The target is the AlpA family phage regulatory protein from Bradyrhizobium, possibly a single domain of it.

Target sequence, whose residues are written without a prefix: MIEASEHVEDELAKSASTKSGPRRMLNEAQVLAIVPVSPVTLWRMEKTGRFPRGSVITPNRKVWFEDEVIAWQNEINGRARGRPNHPSGSKS

Starting antibody Fv, with heavy (H:) and light (L:) chains each numbered sequentially: VH: QVQLVQSGAEVKKPGASVKVSCKASGYTFTDSYLNWVRQAPGQGLEWIGVIRDLTGYTWLDQKFKDRVTITVDKSTSTAYMELSSLRSEDTAVYYCARGSEEDGDFAYWGQGTLVTVSS VL: EIVLTQSPATLSLSPGERATLSCRASESLDYLGVNELNWFQQKPGQPPKLLIHAASTLASGVPSRFSGSGSGTDFTLTISSLEPEDFAVYFCQQDLKTPFTFGGGTKVEIK

A model of the two together, with the target as the first chain:
Amino acid sequence: MIEASEHVEDELAKSASTKSGPRRMLNEAQVLAIVPVSPVTLWRMEKTGRFPRGSVITPNRKVWFEDEVIAWQNEINGRARGRPNHPSGSKS
Amino acid sequence: QVQLVQSGAEVKKPGASVKVSCKASGYTFTDSYLNWVRQAPGQGLEWIGVIRDLTGYTWLDQKFKDRVTITVDKSTSTAYMELSSLRSEDTAVYYCARGSEEDGDFAYWGQGTLVTVSS
Amino acid sequence: EIVLTQSPATLSLSPGERATLSCRASESLDYLGVNELNWFQQKPGQPPKLLIHAASTLASGVPSRFSGSGSGTDFTLTISSLEPEDFAVYFCQQDLKTPFTFGGGTKVEIK
Repeated sequence: MIEASEHVEDELAKSASTKSGPRRMLNEAQVLAIVPVSPVTLWRMEKTGRFPRGSVITPNRKVWFEDEVIAWQNEINGRARGRPNHPSGSKS
Repeated sequence: QVQLVQSGAEVKKPGASVKVSCKASGYTFTDSYLNWVRQAPGQGLEWIGVIRDLTGYTWLDQKFKDRVTITVDKSTSTAYMELSSLRSEDTAVYYCARGSEEDGDFAYWGQGTLVTVSS
Repeated sequence: EIVLTQSPATLSLSPGERATLSCRASESLDYLGVNELNWFQQKPGQPPKLLIHAASTLASGVPSRFSGSGSGTDFTLTISSLEPEDFAVYFCQQDLKTPFTFGGGTKVEIK
């Protein structure tokens, strides 16, 4: 019946990946406004795997995906809270 | 192996400009940084600024912001620092310095360029 | 800007003695467990030579008699047993935040 197909379409729309829109990218200056280190320290962090890898998108431009920078911030915050000797045991 | 070779000594009058070059070999301008530092005779070290060779972006000490221009020429692997409106207190040895992934921001130094400002 | 204060200004010692040089920062240099402080040696007429980076990591080719320690705002360079070539000026320097800044230096001279 038509009613069942409408509920199926609604469930499919909810389950469908609507996250396929363009991802915001940050340039180095925008990242440094968020990550309070020198530009060279940021470069070292990237090269040693302590920060998300950027992409050279033109010969003179490097960018990072904002969602990856946010994920990195959350990982750093979760790491600070996840110390094993806390009795509350809250972890993310 | 990385080498930084700077241009020769300069003698300038007050009010003039000087442009110091720093040529890199054994290293390509791809995704790295180059610092400029100076040292007045008998004095300590003073950071001037840094340039990202990939983008040409610069970060300068505020005291030099209006008088210093730092640039790179990727085709020749050469960086330049130009200081304008020279004064006697700008008399110093000017260094370029580059980091490595293993040894931090100042692993390699140029030989220095003496700039003398005299009336 | 971050101010680095070195002490003493001059350290008069003999070969074979232990040298201890201090550097204090006006704000913490610790970021995520890494302290962004470097130590340099400079001899007359020469560019600075990197000894220590990240407060305690010995740079390539530097003798093991050099060591760095400290965290936050207080840092130390130690030379366990002075050799004749170690009589020089030593600078600390931070590269956590621009503008990068240097300490005023400690001259290690022969007694």

Every structure and every effect on binding described here comes from a computational prediction, and none has been measured.

The first design makes the replacement H:L54F in CDR-H2, and the modelled interface deteriorates. In the starting design, H:L54 rests against V56 and K62, both on strands of the target. Phenylalanine is also hydrophobic, but its ring is larger and more rigid, so it may not fit where the branched leucine does. The variant cannot be placed on the target with confidence, which leaves that explanation an inference. The starting design remains the current lead.

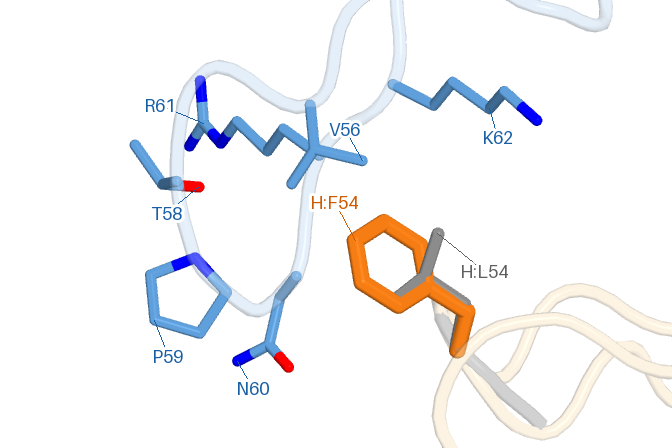
H:L54F beside target V56, K62 and nearby residues, with the old side chain in gray, the new one in orange and the target's residues in blue. Here and below, any dashes link polar atoms that lie close in one sampled model; only those that persist from model to model count as bonds in the text.

H:S32Y, in CDR-H1, is predicted to be harmful. The original serine only grazes W43. A tyrosine could in principle stack against a tryptophan, but no reliable arrangement of the complex emerges here. Possibly the loop has no room for a ring at this point, as a light contact need not mean there is empty space to fill. The serine stays.

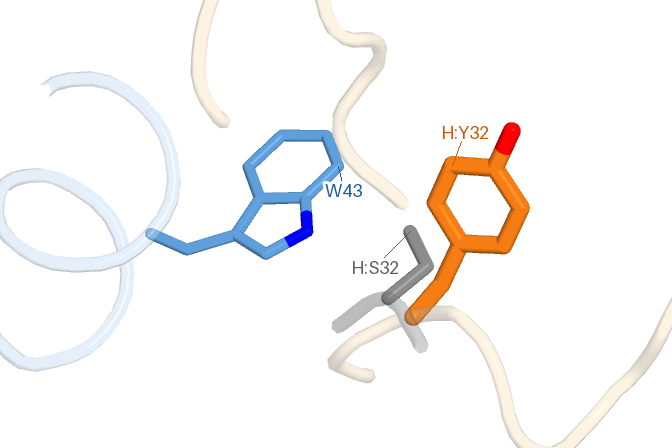
H:S32Y next to target W43.

With H:Y33D, one position further along CDR-H1, the modelled interface deteriorates. H:Y33 lies against P39, V40 and W43, and forms hydrogen bonds with E28 and the backbone of P39. Where the aspartate would sit is uncertain. A likely difficulty is its charge, which would be partly stripped of water against this nonpolar patch and would also lie near the acidic E28. The replacement is dropped.

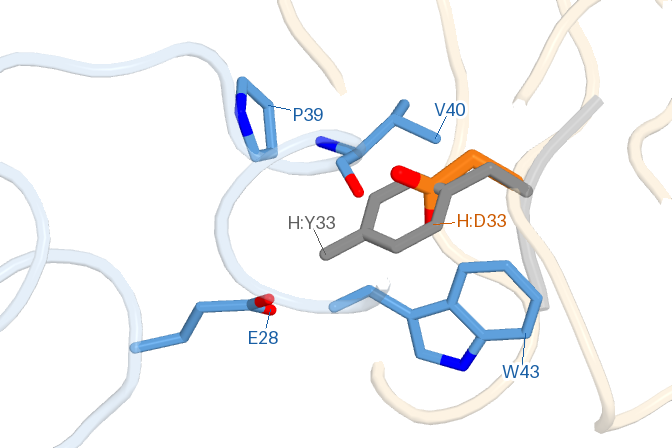
H:Y33D overlaid on the earlier design's pose, with target E28, P39, V40 and W43.

The next design carries H:D31Y, also in CDR-H1, and is predicted to be harmful to binding. H:D31 forms salt bridges with K47 and K62 and a backbone hydrogen bond to W43, although it also sits near the like charge of E46. Tyrosine would relieve that repulsion but give up both salt bridges, and the variant has no dependable binding geometry. This suggests that attraction to the lysines outweighs the cost of the nearby glutamate. The current lead is unchanged.

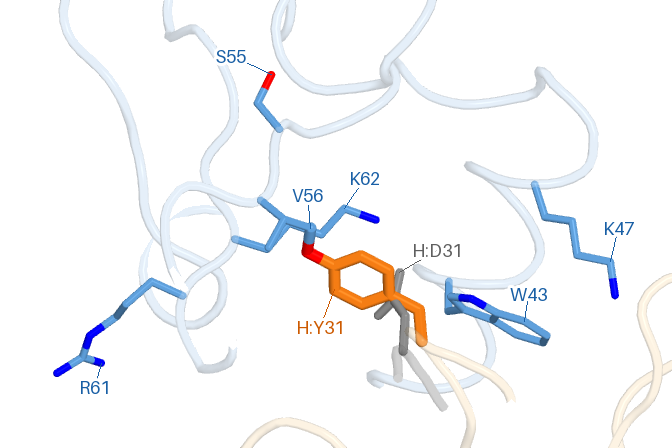
H:D31Y among target W43, K47, K62 and their neighbors.

In CDR-L1 of the light chain, L:Y31M makes the modelled interface deteriorate. The tyrosine covers a hydrophobic surface formed by the loop residues V35, P36 and V37 together with M45 from a helix. Methionine suits such a surface chemically, yet the prediction fails to settle on a clear complex. A thin, flexible chain may be a poor substitute for a broad ring that can span all these residues at once. L:Y31 is retained.

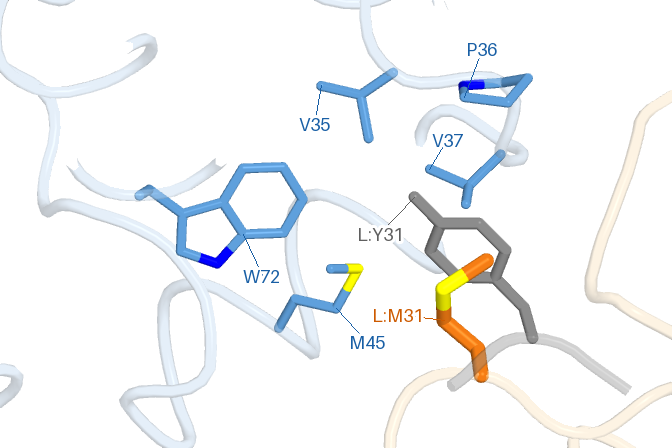
L:Y31M with target V35, P36, V37, M45 and W72.

Replacement L:L96D, in CDR-L3, is predicted to be harmful. The leucine side chain contacts V37, while its backbone forms a hydrogen bond with the backbone of S38. Aspartate has the same backbone groups, but it would present a carboxylate to a valine. The variant's contacts cannot be trusted, so one can only infer that nonpolar contact with V37 helps hold the two backbones together. The leucine is kept.

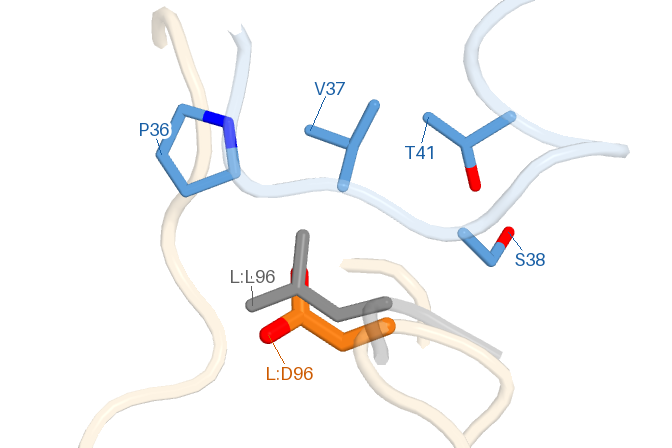
L:L96D superimposed on the earlier design's pose, near target P36, V37, S38 and T41.

H:D105V, in CDR-H3, is predicted to be harmless, leaving the interface about as good as before. The aspartate touches V40 and forms a salt bridge with R44; valine keeps the V40 contact and loses the bridge. In the current lead, L:E36 and L:D95 also pair with R44, which may explain why one acidic partner can be spared. With no gain to show, the replacement is not carried forward.

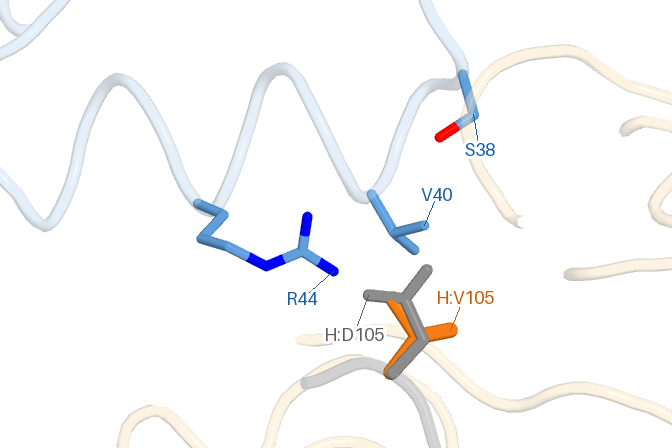
H:D105V alongside target S38, V40 and R44.

Back in CDR-H1, the design with H:Y33R sees its modelled interface deteriorate. Arginine could conceivably pair with E28, the tyrosine's hydrogen bond partner, but no convincing bound arrangement is found. Both a negative and a positive residue have now fared poorly here. A reasonable reading is that the surface formed by P39, V40 and W43 disfavors a charged neighbor of either sign. The starting design is still the current lead.

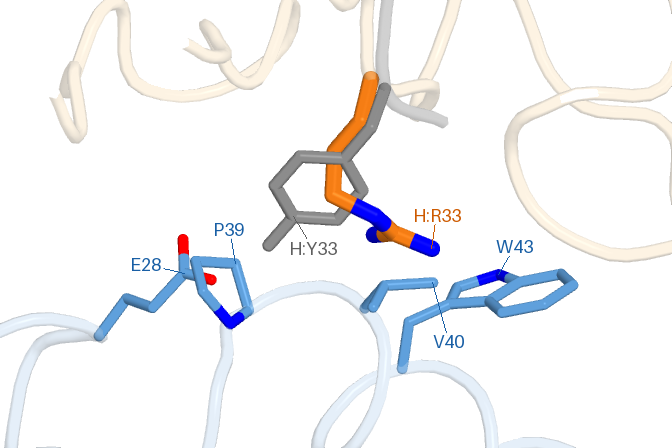
H:Y33R facing target E28, P39, V40 and W43.

The prediction for H:S32F is that it is harmful. It exchanges the serine's glancing contact with W43 for a ring whose position, like that of the complex, is left in doubt. Since phenylalanine lacks the hydroxyl of tyrosine and also does badly, their shared bulk is the more probable cause. H:S32 remains in place.

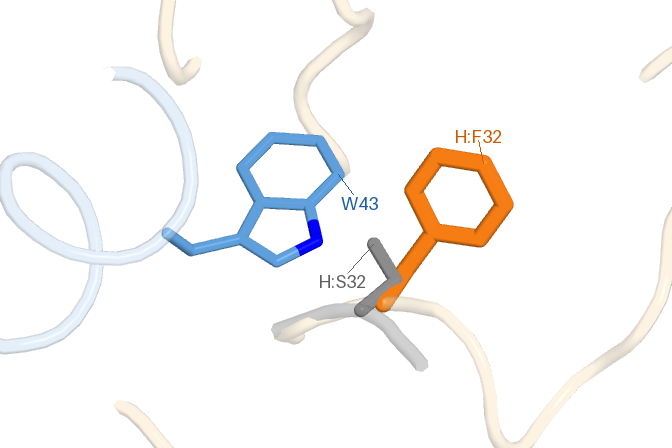
H:S32F shown with target W43.

When H:D31V is introduced, the modelled interface deteriorates. Valine cannot reproduce the aspartate's salt bridges to K47 and K62, and the variant is not reliably positioned on the target. Because valine is far smaller than the tyrosine tried earlier, size alone is an unlikely explanation, and the missing negative charge fits both results. This design is set aside.

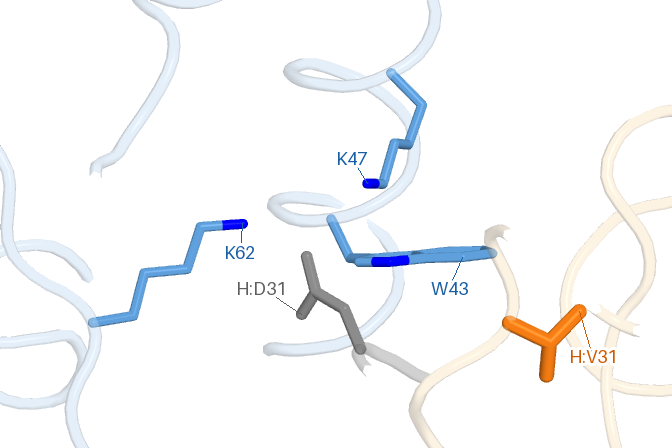
H:D31V laid over the earlier design's pose, with target W43, K47 and K62.

With H:R52N, in CDR-H2, the modelled interface improves. The arginine lies against E28 and forms a salt bridge with it, but also brings its positive charge close to K62. The shorter, neutral asparagine hardly reaches E28. Around it, H:W59 gains contact with E28, while H:Y33 loses its hydrogen bond to the P39 backbone and H:L54 loses contact with K62. Relief of the repulsion from K62, along with room for H:W59, may more than repay these losses. A salt bridge is best judged together with the other charges around it. This design becomes the current lead.

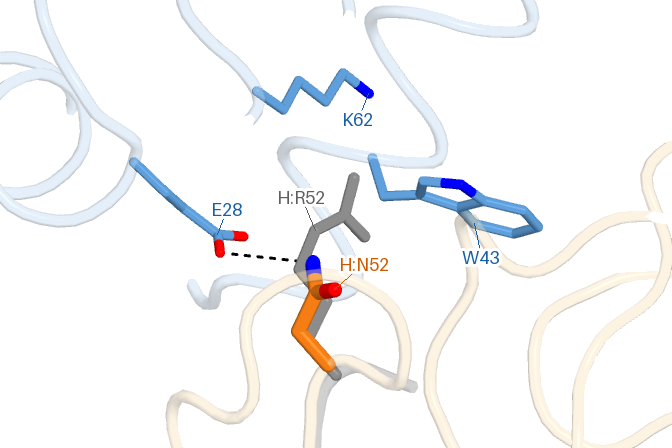
H:R52N with target E28, W43 and K62.

Made on this new lead, H:D31I is predicted to be harmful. The aspartate now rests against K62 as well as keeping its salt bridges to K47 and K62 and its backbone hydrogen bond to W43. Isoleucine yields no trustworthy picture of the complex. Tyrosine, valine and isoleucine differ in shape but are all uncharged, which strengthens the inference that this site between two lysines calls for an acid. H:D31 is preserved.

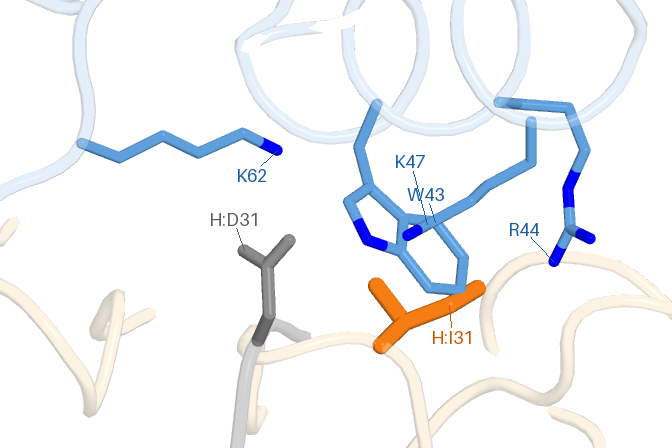
H:D31I placed on the earlier design's pose, beside target W43, R44, K47 and K62.

H:Y33P, in CDR-H1, is predicted to be helpful. Proline gives up the tyrosine's hydrogen bond to E28 and its contact with P39, but still sits against V40 and W43. New interactions appear elsewhere: a hydrogen bond from H:Y57 to N27, a salt bridge between H:E101 and K47, and a backbone hydrogen bond between H:D103 and R44. Unlike aspartate and arginine, proline offers the patch a nonpolar surface, and its compact, rigid ring may let the neighboring loops settle closer to the target. It is tested only in the presence of H:R52N, so the benefit could depend on that replacement. The current lead now carries both.

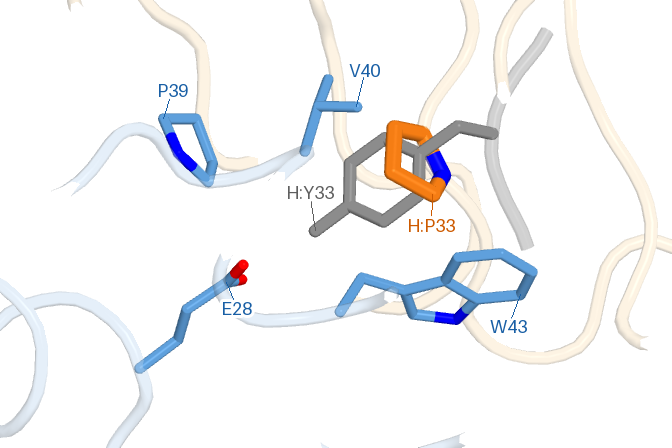
H:Y33P in the neighborhood of target E28, P39, V40 and W43.

The design adding L:F100L in CDR-L3 improves the modelled interface. The phenylalanine presses against S38 and V40, whereas leucine only brushes them. Nearby L:T98 gains contact with S38, and the salt bridge between H:E101 and K47 disappears. These contacts do not clearly account for the gain, though a smaller hydrophobic side chain may let CDR-L3 sit more comfortably around S38. L:F100L joins the current lead.

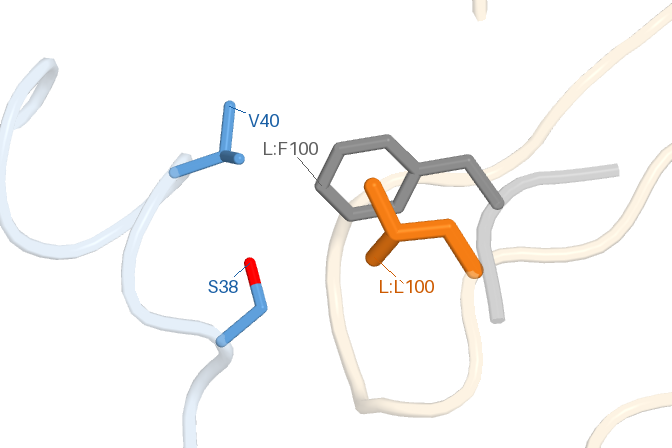
L:F100L next to target S38 and V40.

After H:Y57F, in CDR-H2, the modelled interface is essentially unchanged. In the current lead the tyrosine lies against N27 and E28, and phenylalanine lies against N27 and A29. The two side chains differ only by a hydroxyl, so that group appears to contribute little in this setting. The lead keeps its tyrosine.

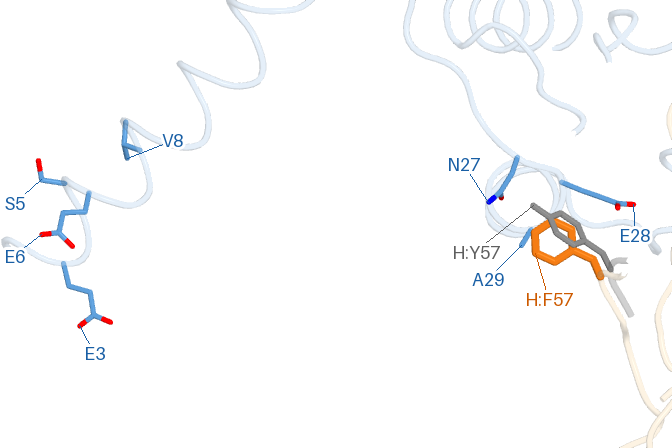
H:Y57F with target N27, E28, A29 and residues near the target's N terminus.

H:G56S, at the adjacent CDR-H2 position, is predicted to be harmless but brings no benefit. Neither glycine nor serine makes a lasting contact with the target, and the loop seems to accommodate the small added side chain. The glycine is left as it is.

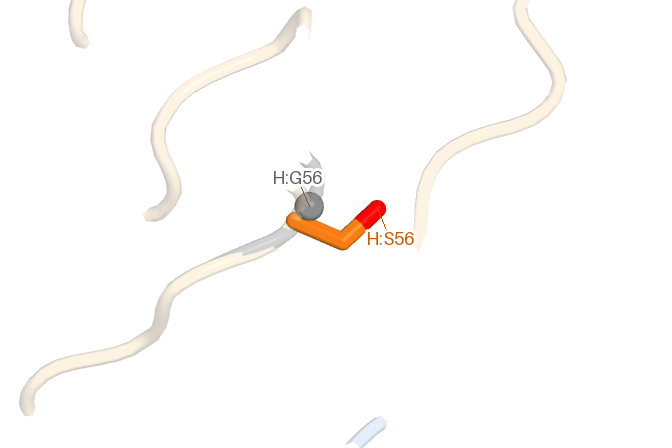
H:G56S, with no target residue near enough to be drawn.

With H:Y57R, the modelled interface holds about level. Arginine touches A29 in place of the tyrosine's contacts with N27 and E28, and it forms no salt bridge with that glutamate. Tolerance of both phenylalanine and arginine suggests a permissive position at the rim of the interface, where a charge can remain in water. The replacement is not adopted.

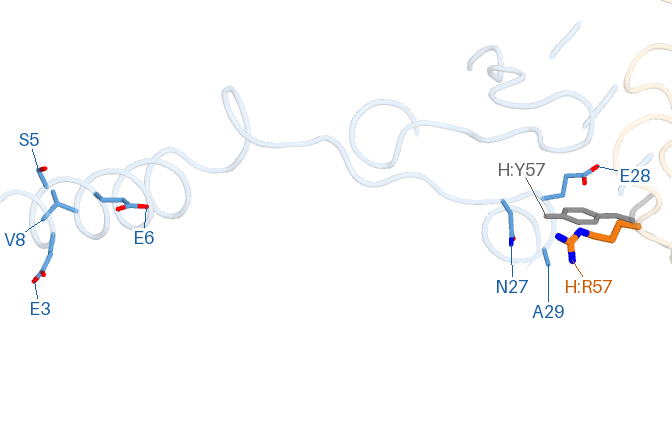
H:Y57R near target N27, E28 and A29, with E3, S5, E6 and V8 also drawn.

The best design overall combines H:R52N, H:Y33P and L:F100L. Its interface is modelled with confidence and is predicted to be far better than that of the starting design.

Final sequence: VH: QVQLVQSGAEVKKPGASVKVSCKASGYTFTDSPLNWVRQAPGQGLEWIGVINDLTGYTWLDQKFKDRVTITVDKSTSTAYMELSSLRSEDTAVYYCARGSEEDGDFAYWGQGTLVTVSS VL: EIVLTQSPATLSLSPGERATLSCRASESLDYLGVNELNWFQQKPGQPPKLLIHAASTLASGVPSRFSGSGSGTDFTLTISSLEPEDFAVYFCQQDLKTPLTFGGGTKVEIK

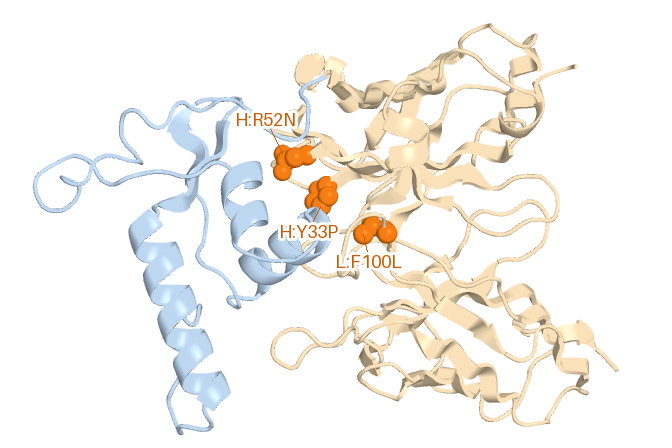
The whole final complex, with the target in pale blue, the binder in pale orange and the side chains that differ from the start as orange spheres.

Against this target, the predictions favor nonpolar side chains of well-matched size along the stretch from P36 to M45. A compact proline at H:33 meets V40 and W43, tyrosine at L:31 covers P36, V37 and M45, and leucine at L:96 touches V37 while pairing backbones with S38. At L:100, leucine is preferred to phenylalanine. The modelled interface also includes H:W59 against E28, L32 and P39, L:L32 against W72 and I76, and hydrogen bonds from the framework residue H:K74 to N60 and the P59 backbone, although no replacement tests their importance.

Among the polar positions, the predictions most clearly favor aspartate at H:31, between K47 and K62, and a short neutral residue such as asparagine over arginine at H:52. R44 is held by backbone hydrogen bonds from CDR-H3 and a salt bridge from H:D105. That bridge is dispensable in the starting design but is untested in the final one, where L:E36 pairs with R50 and L:D95 no longer bridges to R44. H:56 and H:57 accept the replacements tried without any predicted gain.

The changes to avoid, by these predictions, are a charge at H:33, an acid at L:96, a hydrophobic or aromatic residue at H:31, aromatic bulk at H:32 or H:54, and methionine in place of the ring at L:31. All three retained replacements make a side chain smaller and give up some of its direct contacts while other residues gain new ones, which suggests that the fit of the loops as a whole matters more here than the contacts of any single side chain.